The binder, an antibody Fv, covers a surface of the HicB-like antitoxin domain-containing protein where a helical stretch lies beside several β-strands. This surface mixes polar and charged side chains with hydrophobic ones. All structures and outcomes here are computed rather than measured, and each change in binding reflects how a structure prediction model scores that variant's interface.

Target: MEKFTLTATIWEEEGVYVSKCPELNVASCGDTPEEALSNLKEAVELYLDNAIALGLIGDVKMALTPTHKFTSMIEVTA

Starting design: VH: QVQLQESGPGLVKPSETLSLTCTVSGYSRIGGHFWGWIRQPPGKGLEWIGSILLKAFTNYNPSLKTRVTISVDTSKNQFSLKLSSVTAADTAVYYCARIKEFKDEETGRISYALDIWGQGTMVTVSS VL: QSALTQPPSASGSPGQSVTISCTGTSSDVGGKFYVSWYQQHPGKAPKLMIYEVSKRPSGVPDRFSGSKSGNTASLTVSGLQAEDEADYYCSSDLGNSPFVFGGGTKLTVL

Co-folded model of the target and the binder:
Amino acid sequence: MEKFTLTATIWEEEGVYVSKCPELNVASCGDTPEEALSNLKEAVELYLDNAIALGLIGDVKMALTPTHKFTSMIEVTA
Amino acid sequence: QVQLQESGPGLVKPSETLSLTCTVSGYSRIGGHFWGWIRQPPGKGLEWIGSILLKAFTNYNPSLKTRVTISVDTSKNQFSLKLSSVTAADTAVYYCARIKEFKDEETGRISYALDIWGQGTMVTVSS
Amino acid sequence: QSALTQPPSASGSPGQSVTISCTGTSSDVGGKFYVSWYQQHPGKAPKLMIYEVSKRPSGVPDRFSGSKSGNTASLTVSGLQAEDEADYYCSSDLGNSPFVFGGGTKLTVL
């Protein structure tokens, strides 16, 4: 398989957009949401290249499978 | 220019927590970069301890992961290392460093390198 | 996991060239992976000399060059000078942070 669909979460911290792929614990940043997303894509691709080279793609395969993934906002009190 | 300076106690008793702070100066914001801690036992090589990007990301050397915490205080432009349950094996020079994300203009691929280092601080673990 | 393999020492005469090797695997040095090199004088912090296999940061002389073939990266120092005497470390870029270093090579200028 050559293409995978993964989750990207982007938010602003201290005037910078940070981005994260929670399935793989990979992160990046940029000056815009679009740049942060683009940089995250490159960082995830580097991470997966390493996993393939180490023979670890099987271990990450569940995270790469696009099944039953949901995101939502929750309201909590503290 | 951007400068990094480690600070903290140079002597720590066995079983206690080693605690260091890196102060970033020279008009650089701590955001927009990854930051790391590296150590070097006397006469030995470099060992990466862990890295941080604001609240989005931490990553630790698996050999230290259960004992290490790295944190950021953006209001003070600082990041910190805590290493718990220290032994004599944790005696080393500790460096903080900036991890720069480089983009290869031809391929679009990224790489990381430690482009700015602090001076290092010696931490001795002794009774 | 595995440290990258460097010779423990290297030497050359002033004005000559020396090459320091950094051998890893297809999972850290080979293929698409990037290597960086650091110079460390006694009692000093490391300094970044090479990133992305062969690129020099601003301020690093062009007599320092890097290359890679197969699973081996190389740092070449040409026109050796006395101040080049230092320890040299390679590092492999394995994702969001460099976390594999070579064991270091002590370069002596004879």

Numbering is sequential along each chain. Binder residues are marked VH or VL, and unmarked residues belong to the target. Each mutant is built on and compared with the current lead, initially the starting design.

## Mutant 1: VH L53V + VH K103N

These mutations shorten a leucine in CDR-H2 and remove a positive charge from CDR-H3. The starting design cannot be placed reliably on the target, so neither old residue has known contacts. The pair is predicted to impair binding. The mutant's placement is also uncertain, leaving no structural explanation.

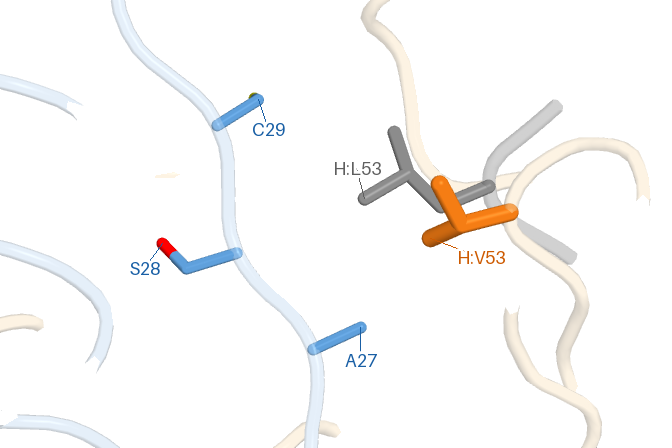
VH L53V near target A27, S28 and C29, with the old side chain in gray, the new one in orange and target residues in blue. In every panel, a dashed line is a polar contact in that particular model; the text goes by what most predictions agree on, which may be fewer bonds.

## Mutant 2: VH R109Y + VL S27T

A CDR-H3 arginine becomes aromatic and a CDR-L1 serine gains a methyl group; neither has an established partner. The modelled interaction gets weaker. With the docking still unresolved, the loss cannot be traced to either change.

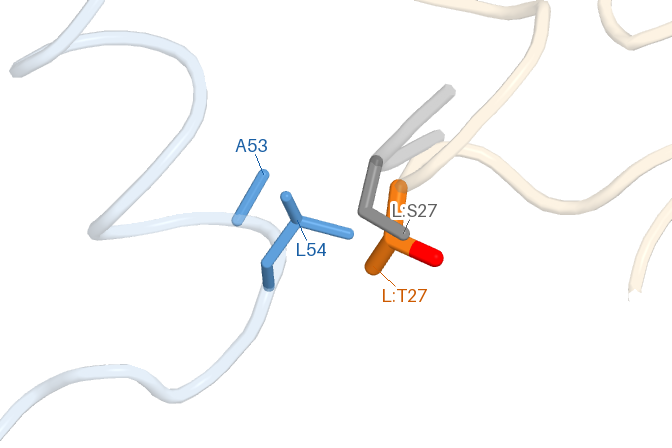
VL S27T with target A53 and L54.

## Mutant 3: VH L53R + VH L54V

Adjacent CDR-H2 leucines, their contacts undefined, give way to a long cation and a smaller branched residue. This mutant is expected to be a weaker binder. Both changes reduce the loop's hydrophobicity, but no dependable complex shows whether that matters.

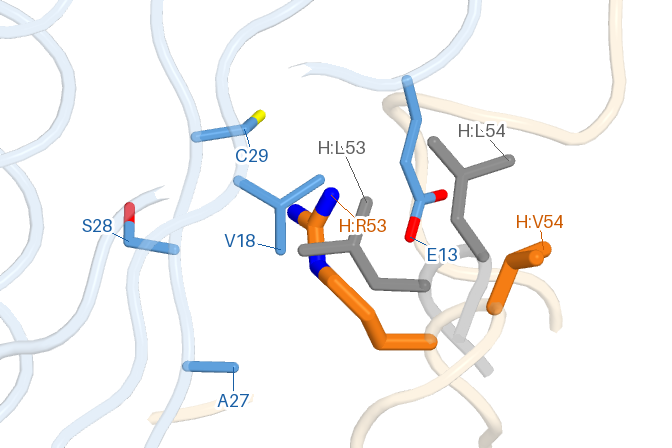
VH L53R + VH L54V with target E13, V18, A27, S28 and C29.

## Mutant 4: VH F34I + VH I110F

CDR-H1 loses an aromatic ring and CDR-H3 gains one, at positions with no assignable contacts. The result is inferior by the score. The binding mode remains unsettled, so the cause is unknown.

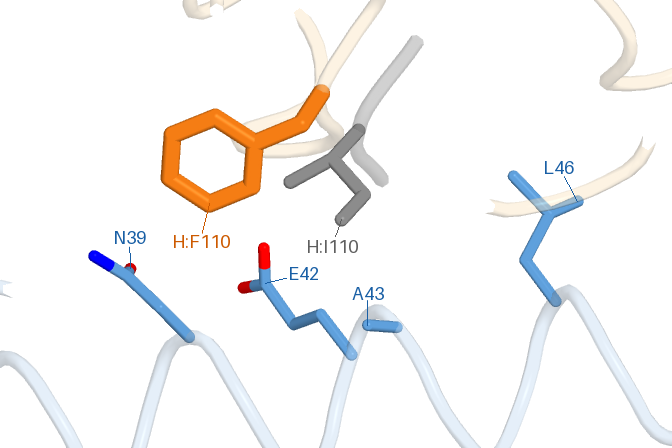
VH I110F with target N39, E42, A43 and L46.

## Mutant 5: VH F34W

The same CDR-H1 phenylalanine, its partners still unknown, grows into tryptophan. The mutation is predicted to be deleterious, and the complex stays ill-defined. Since it comes alone, it shows that the model prefers phenylalanine to the larger ring in this background, though not why.

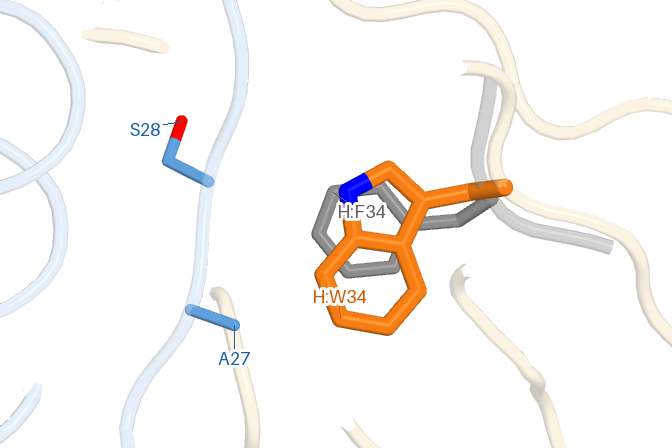
VH F34W with target A27 and S28.

## Mutant 6: VH L53W + VL G95Y

Large aromatics replace a CDR-H2 leucine and a CDR-L3 glycine, neither with defined contacts. The modelled interaction weakens, and no trustworthy placement emerges. Every replacement of VH L53 so far has scored lower, but always alongside another mutation.

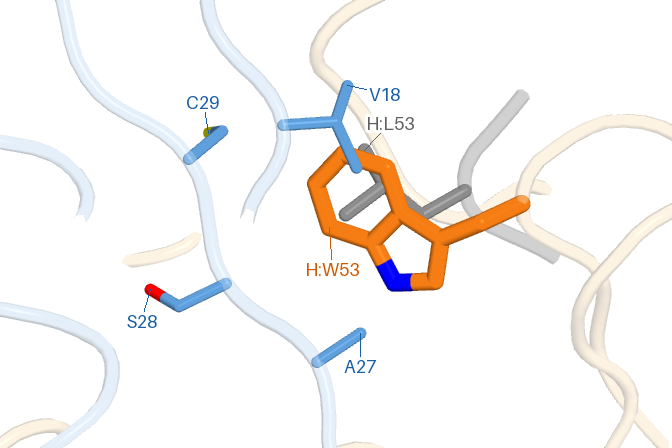
VH L53W with target V18, A27, S28 and C29.

## Mutant 7: VH K55N + VL G95Y

The CDR-L3 tyrosine is now paired with loss of a CDR-H2 lysine, whose contacts are likewise unknown. The combination is predicted to be neutral and is not kept. This hints that VH L53W caused the previous loss, although comparisons between such uncertain complexes are weak evidence.

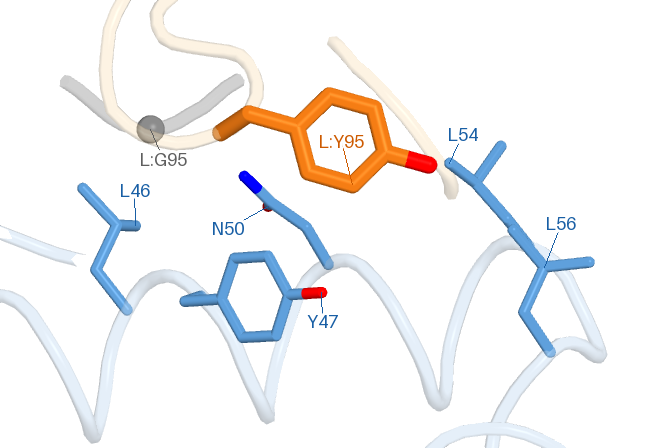
VL G95Y with target L46, Y47, N50, L54 and L56.

## Mutant 8: VH I110L

This mutation moves the branch point of a CDR-H3 side chain with no established partner. Predicted binding is essentially unchanged, as might be expected from so conservative a swap. The docking stays unresolved, and the starting design remains the current lead.

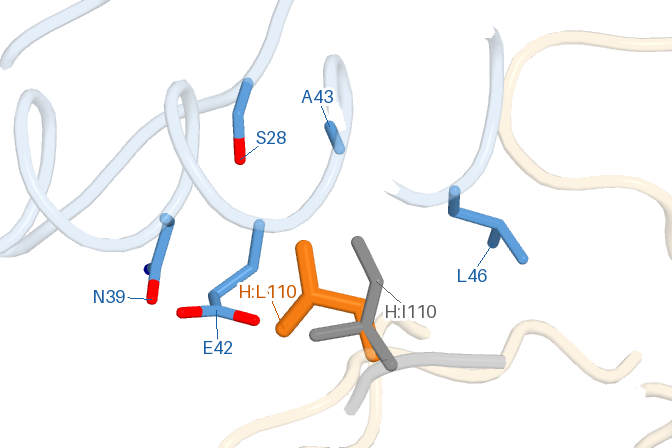
VH I110L with target S28, N39, E42, A43 and L46.

## Mutant 9: VL F33L

A CDR-L1 phenylalanine with no known contacts becomes a smaller, aliphatic leucine. The modelled interaction gets much stronger, and this mutant becomes the current lead. The Fv now docks in a defined way, with VL L33 resting against A53 in the helical region. Leucine may fit more easily beside this small residue and let the loop settle, though that contact alone hardly explains so large a gain.

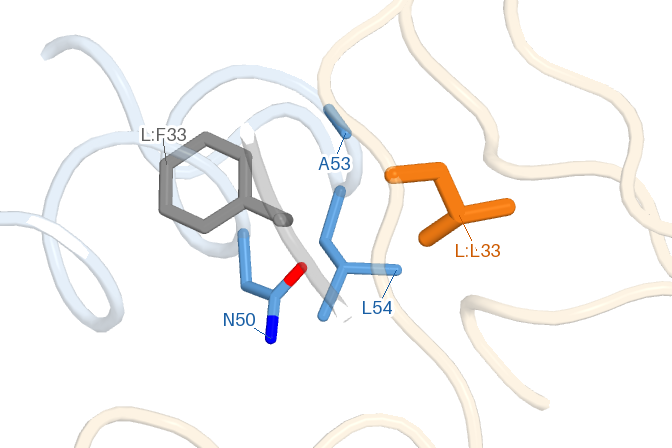
VL F33L with target N50, A53 and L54, the old binder laid onto the new pose.

## Mutant 10: VH L54V + VH I110Y

In the current lead, VH L54 lies against E13 and V16 on the strands, while VH I110 touches N39 and E42 on the helix. Shrinking the first and enlarging the second is predicted to impair binding severely.

VH V54 keeps E13 but trades V16 for E14. VH Y110 hydrogen-bonds to N39 and still touches E42. Elsewhere, the hydrogen bonds from VH E101 to S28 and from VH K103 to N39 disappear, and VL V29 replaces VL N71 against A53. The tyrosine may disrupt the polar contacts of CDR-H3, or valine may be too short to cover the strands; the pair does not separate these possibilities.

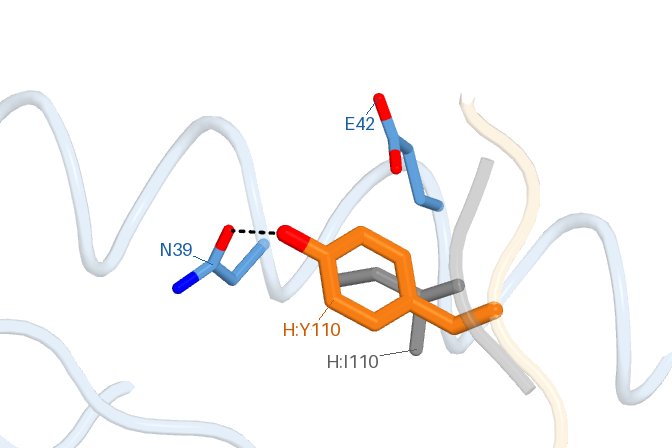
VH I110Y with target N39 and E42.

## Mutant 11: VH F57W + VH S111T

VH F57 in CDR-H2 lies over K20, N25, V26 and A27, and VH S111 in CDR-H3 only grazes L46. With both enlarged, the design is expected to be a stronger binder and takes over as the current lead.

VH W57 gives up V26, keeps the other contacts and adds a hydrogen bond to N25. VH T111 sits more firmly against L46, and VH L53 shifts from V18 to S28. Tryptophan offers a broad ring with a hydrogen-bond donor, and threonine's methyl suits a leucine neighbor, so either could account for the gain.

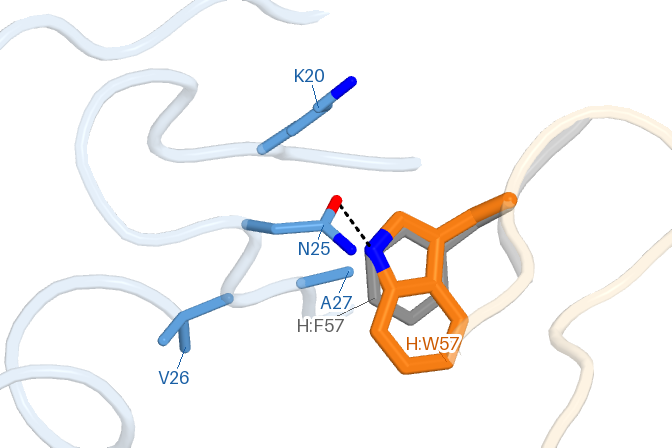
VH F57W with target K20, N25, V26 and A27.

## Mutant 12: VH A56I + VL N96G

VH A56 in CDR-H2 touches W11 and makes a backbone hydrogen bond to E13. VL N96 in CDR-L3 rests against A27 and hydrogen-bonds to its backbone. The mutant is superior by the score, and both mutations carry forward in the current lead.

VH I56 lies against W11 and E13, without the earlier hydrogen bond. VL G96 makes no lasting contact, and VH L54 moves from V16 to V18. Better hydrophobic coverage of W11 may outweigh the lost hydrogen bonds, or glycine may relax CDR-L3; neither mutation is tested alone.

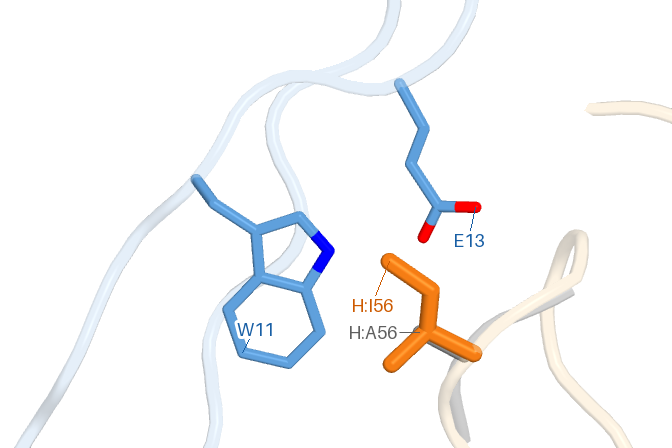
VH A56I with target W11 and E13.

## Mutant 13: VH K103L + VH G108Y

Within CDR-H3, VH K103 hydrogen-bonds to N39 and VH G108 just brushes E42. Replacing them with leucine and tyrosine is predicted to be strongly deleterious. The Fv can no longer be placed with confidence. Leucine cannot supply the hydrogen bond, and tyrosine may crowd the helix or restrict a turn that needs glycine, but both explanations are inferences.

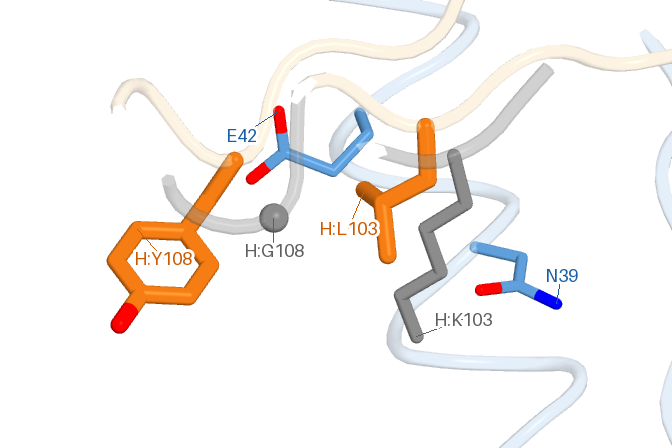
VH K103L + VH G108Y with target N39 and E42, the variant laid onto the earlier design's pose.

## Mutant 14: VL L33F + VL Y34N

VL L33, which touches A53, reverts to phenylalanine. Its neighbor VL Y34, which lies along L46 and D49 and makes a backbone hydrogen bond to N50, becomes asparagine. The modelled interaction gets weaker.

VL F33 still reaches A53, so leucine is not essential for docking in this background. VL N34 keeps L46 and the backbone bond but loses D49, while VL S26 no longer rests against A53. Reduced coverage of the helix is a likely cause, and both mutations may contribute.

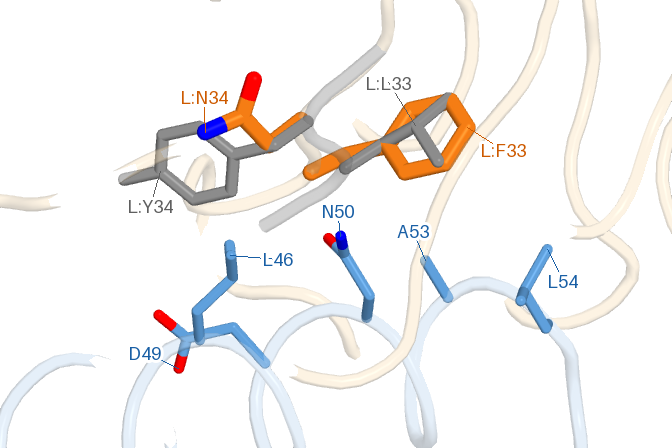
VL L33F + VL Y34N with target L46, D49, N50, A53 and L54.

## Mutant 15: VH T58N + VL S92N

VH T58 in CDR-H2 makes a backbone hydrogen bond to N25, while VL S92 in CDR-L3 hydrogen-bonds to N50 and touches L54. Changing both to asparagine is predicted to impair binding, so the current lead stands.

The new residues preserve these interactions, VL N92 also presses against N50, and VH L54 returns from V18 to V16. These contacts do not clearly explain the loss.

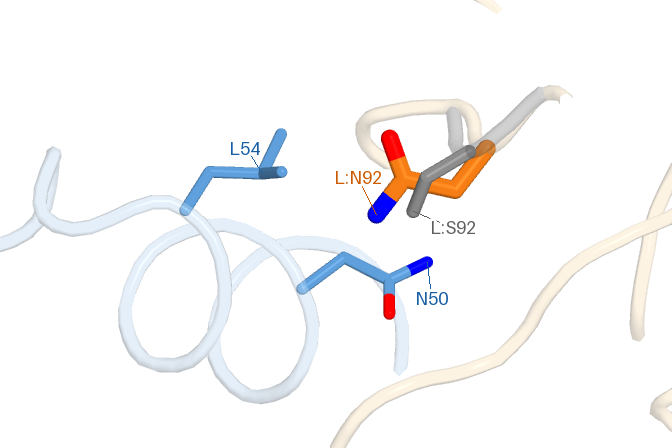
VL S92N with target N50 and L54.

## The best design

Mutant 12 is the overall best, carrying VH A56I + VH F57W + VH S111T + VL F33L + VL N96G. It is expected to be a much stronger binder than the starting design, and its interface is modelled with confidence.

Final design: VH: QVQLQESGPGLVKPSETLSLTCTVSGYSRIGGHFWGWIRQPPGKGLEWIGSILLKIWTNYNPSLKTRVTISVDTSKNQFSLKLSSVTAADTAVYYCARIKEFKDEETGRITYALDIWGQGTMVTVSS VL: QSALTQPPSASGSPGQSVTISCTGTSSDVGGKLYVSWYQQHPGKAPKLMIYEVSKRPSGVPDRFSGSKSGNTASLTVSGLQAEDEADYYCSSDLGGSPFVFGGGTKLTVL

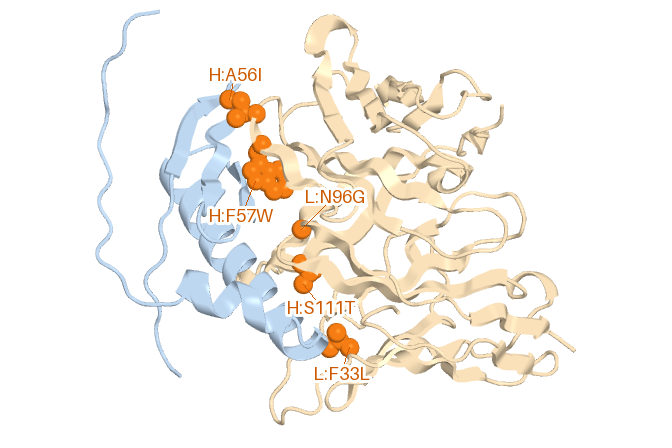
The whole final complex, with the target in pale blue, the binder in pale orange and side chains that differ from the start as orange spheres.

## What this target wants

On the strands, the predictions favor substantial hydrophobic side chains in CDR-H2: VH L54 over V18, VH I56 against W11, and VH W57 across K20, N25 and A27. VH F34 and VH L53 cover the area around S28. Polar contacts accompany this packing, with VH K55 forming a salt bridge to E14 and VH W57, T58 and N59 hydrogen-bonding to N25.

In CDR-H3, they favor keeping hydrogen-bonding side chains at VH E101 and VH K103, facing S28 and N39. VH I110 and VH Y112 lie along the helix, and VH R109 pairs with D49.

Farther along the helix, they favor leucine at VL 33 beside A53, the clearest gain from a single mutation. It works alongside an aromatic VL Y34 over L46 and D49, a small polar VL S92 at N50, and a hydrophobic VL L94 against Y47 and A51.

The predictions most disfavor the pairs that put tyrosine at VH 108 or VH 110, changed together with VH K103 and VH L54 respectively; both lose the VH K103 bond to N39 or the defined docking altogether. They also disfavor the pairs that put asparagine at VL 34, VL 92 or VH 58. Because most mutations come in pairs, these are cautions about combinations rather than firm rules for single positions.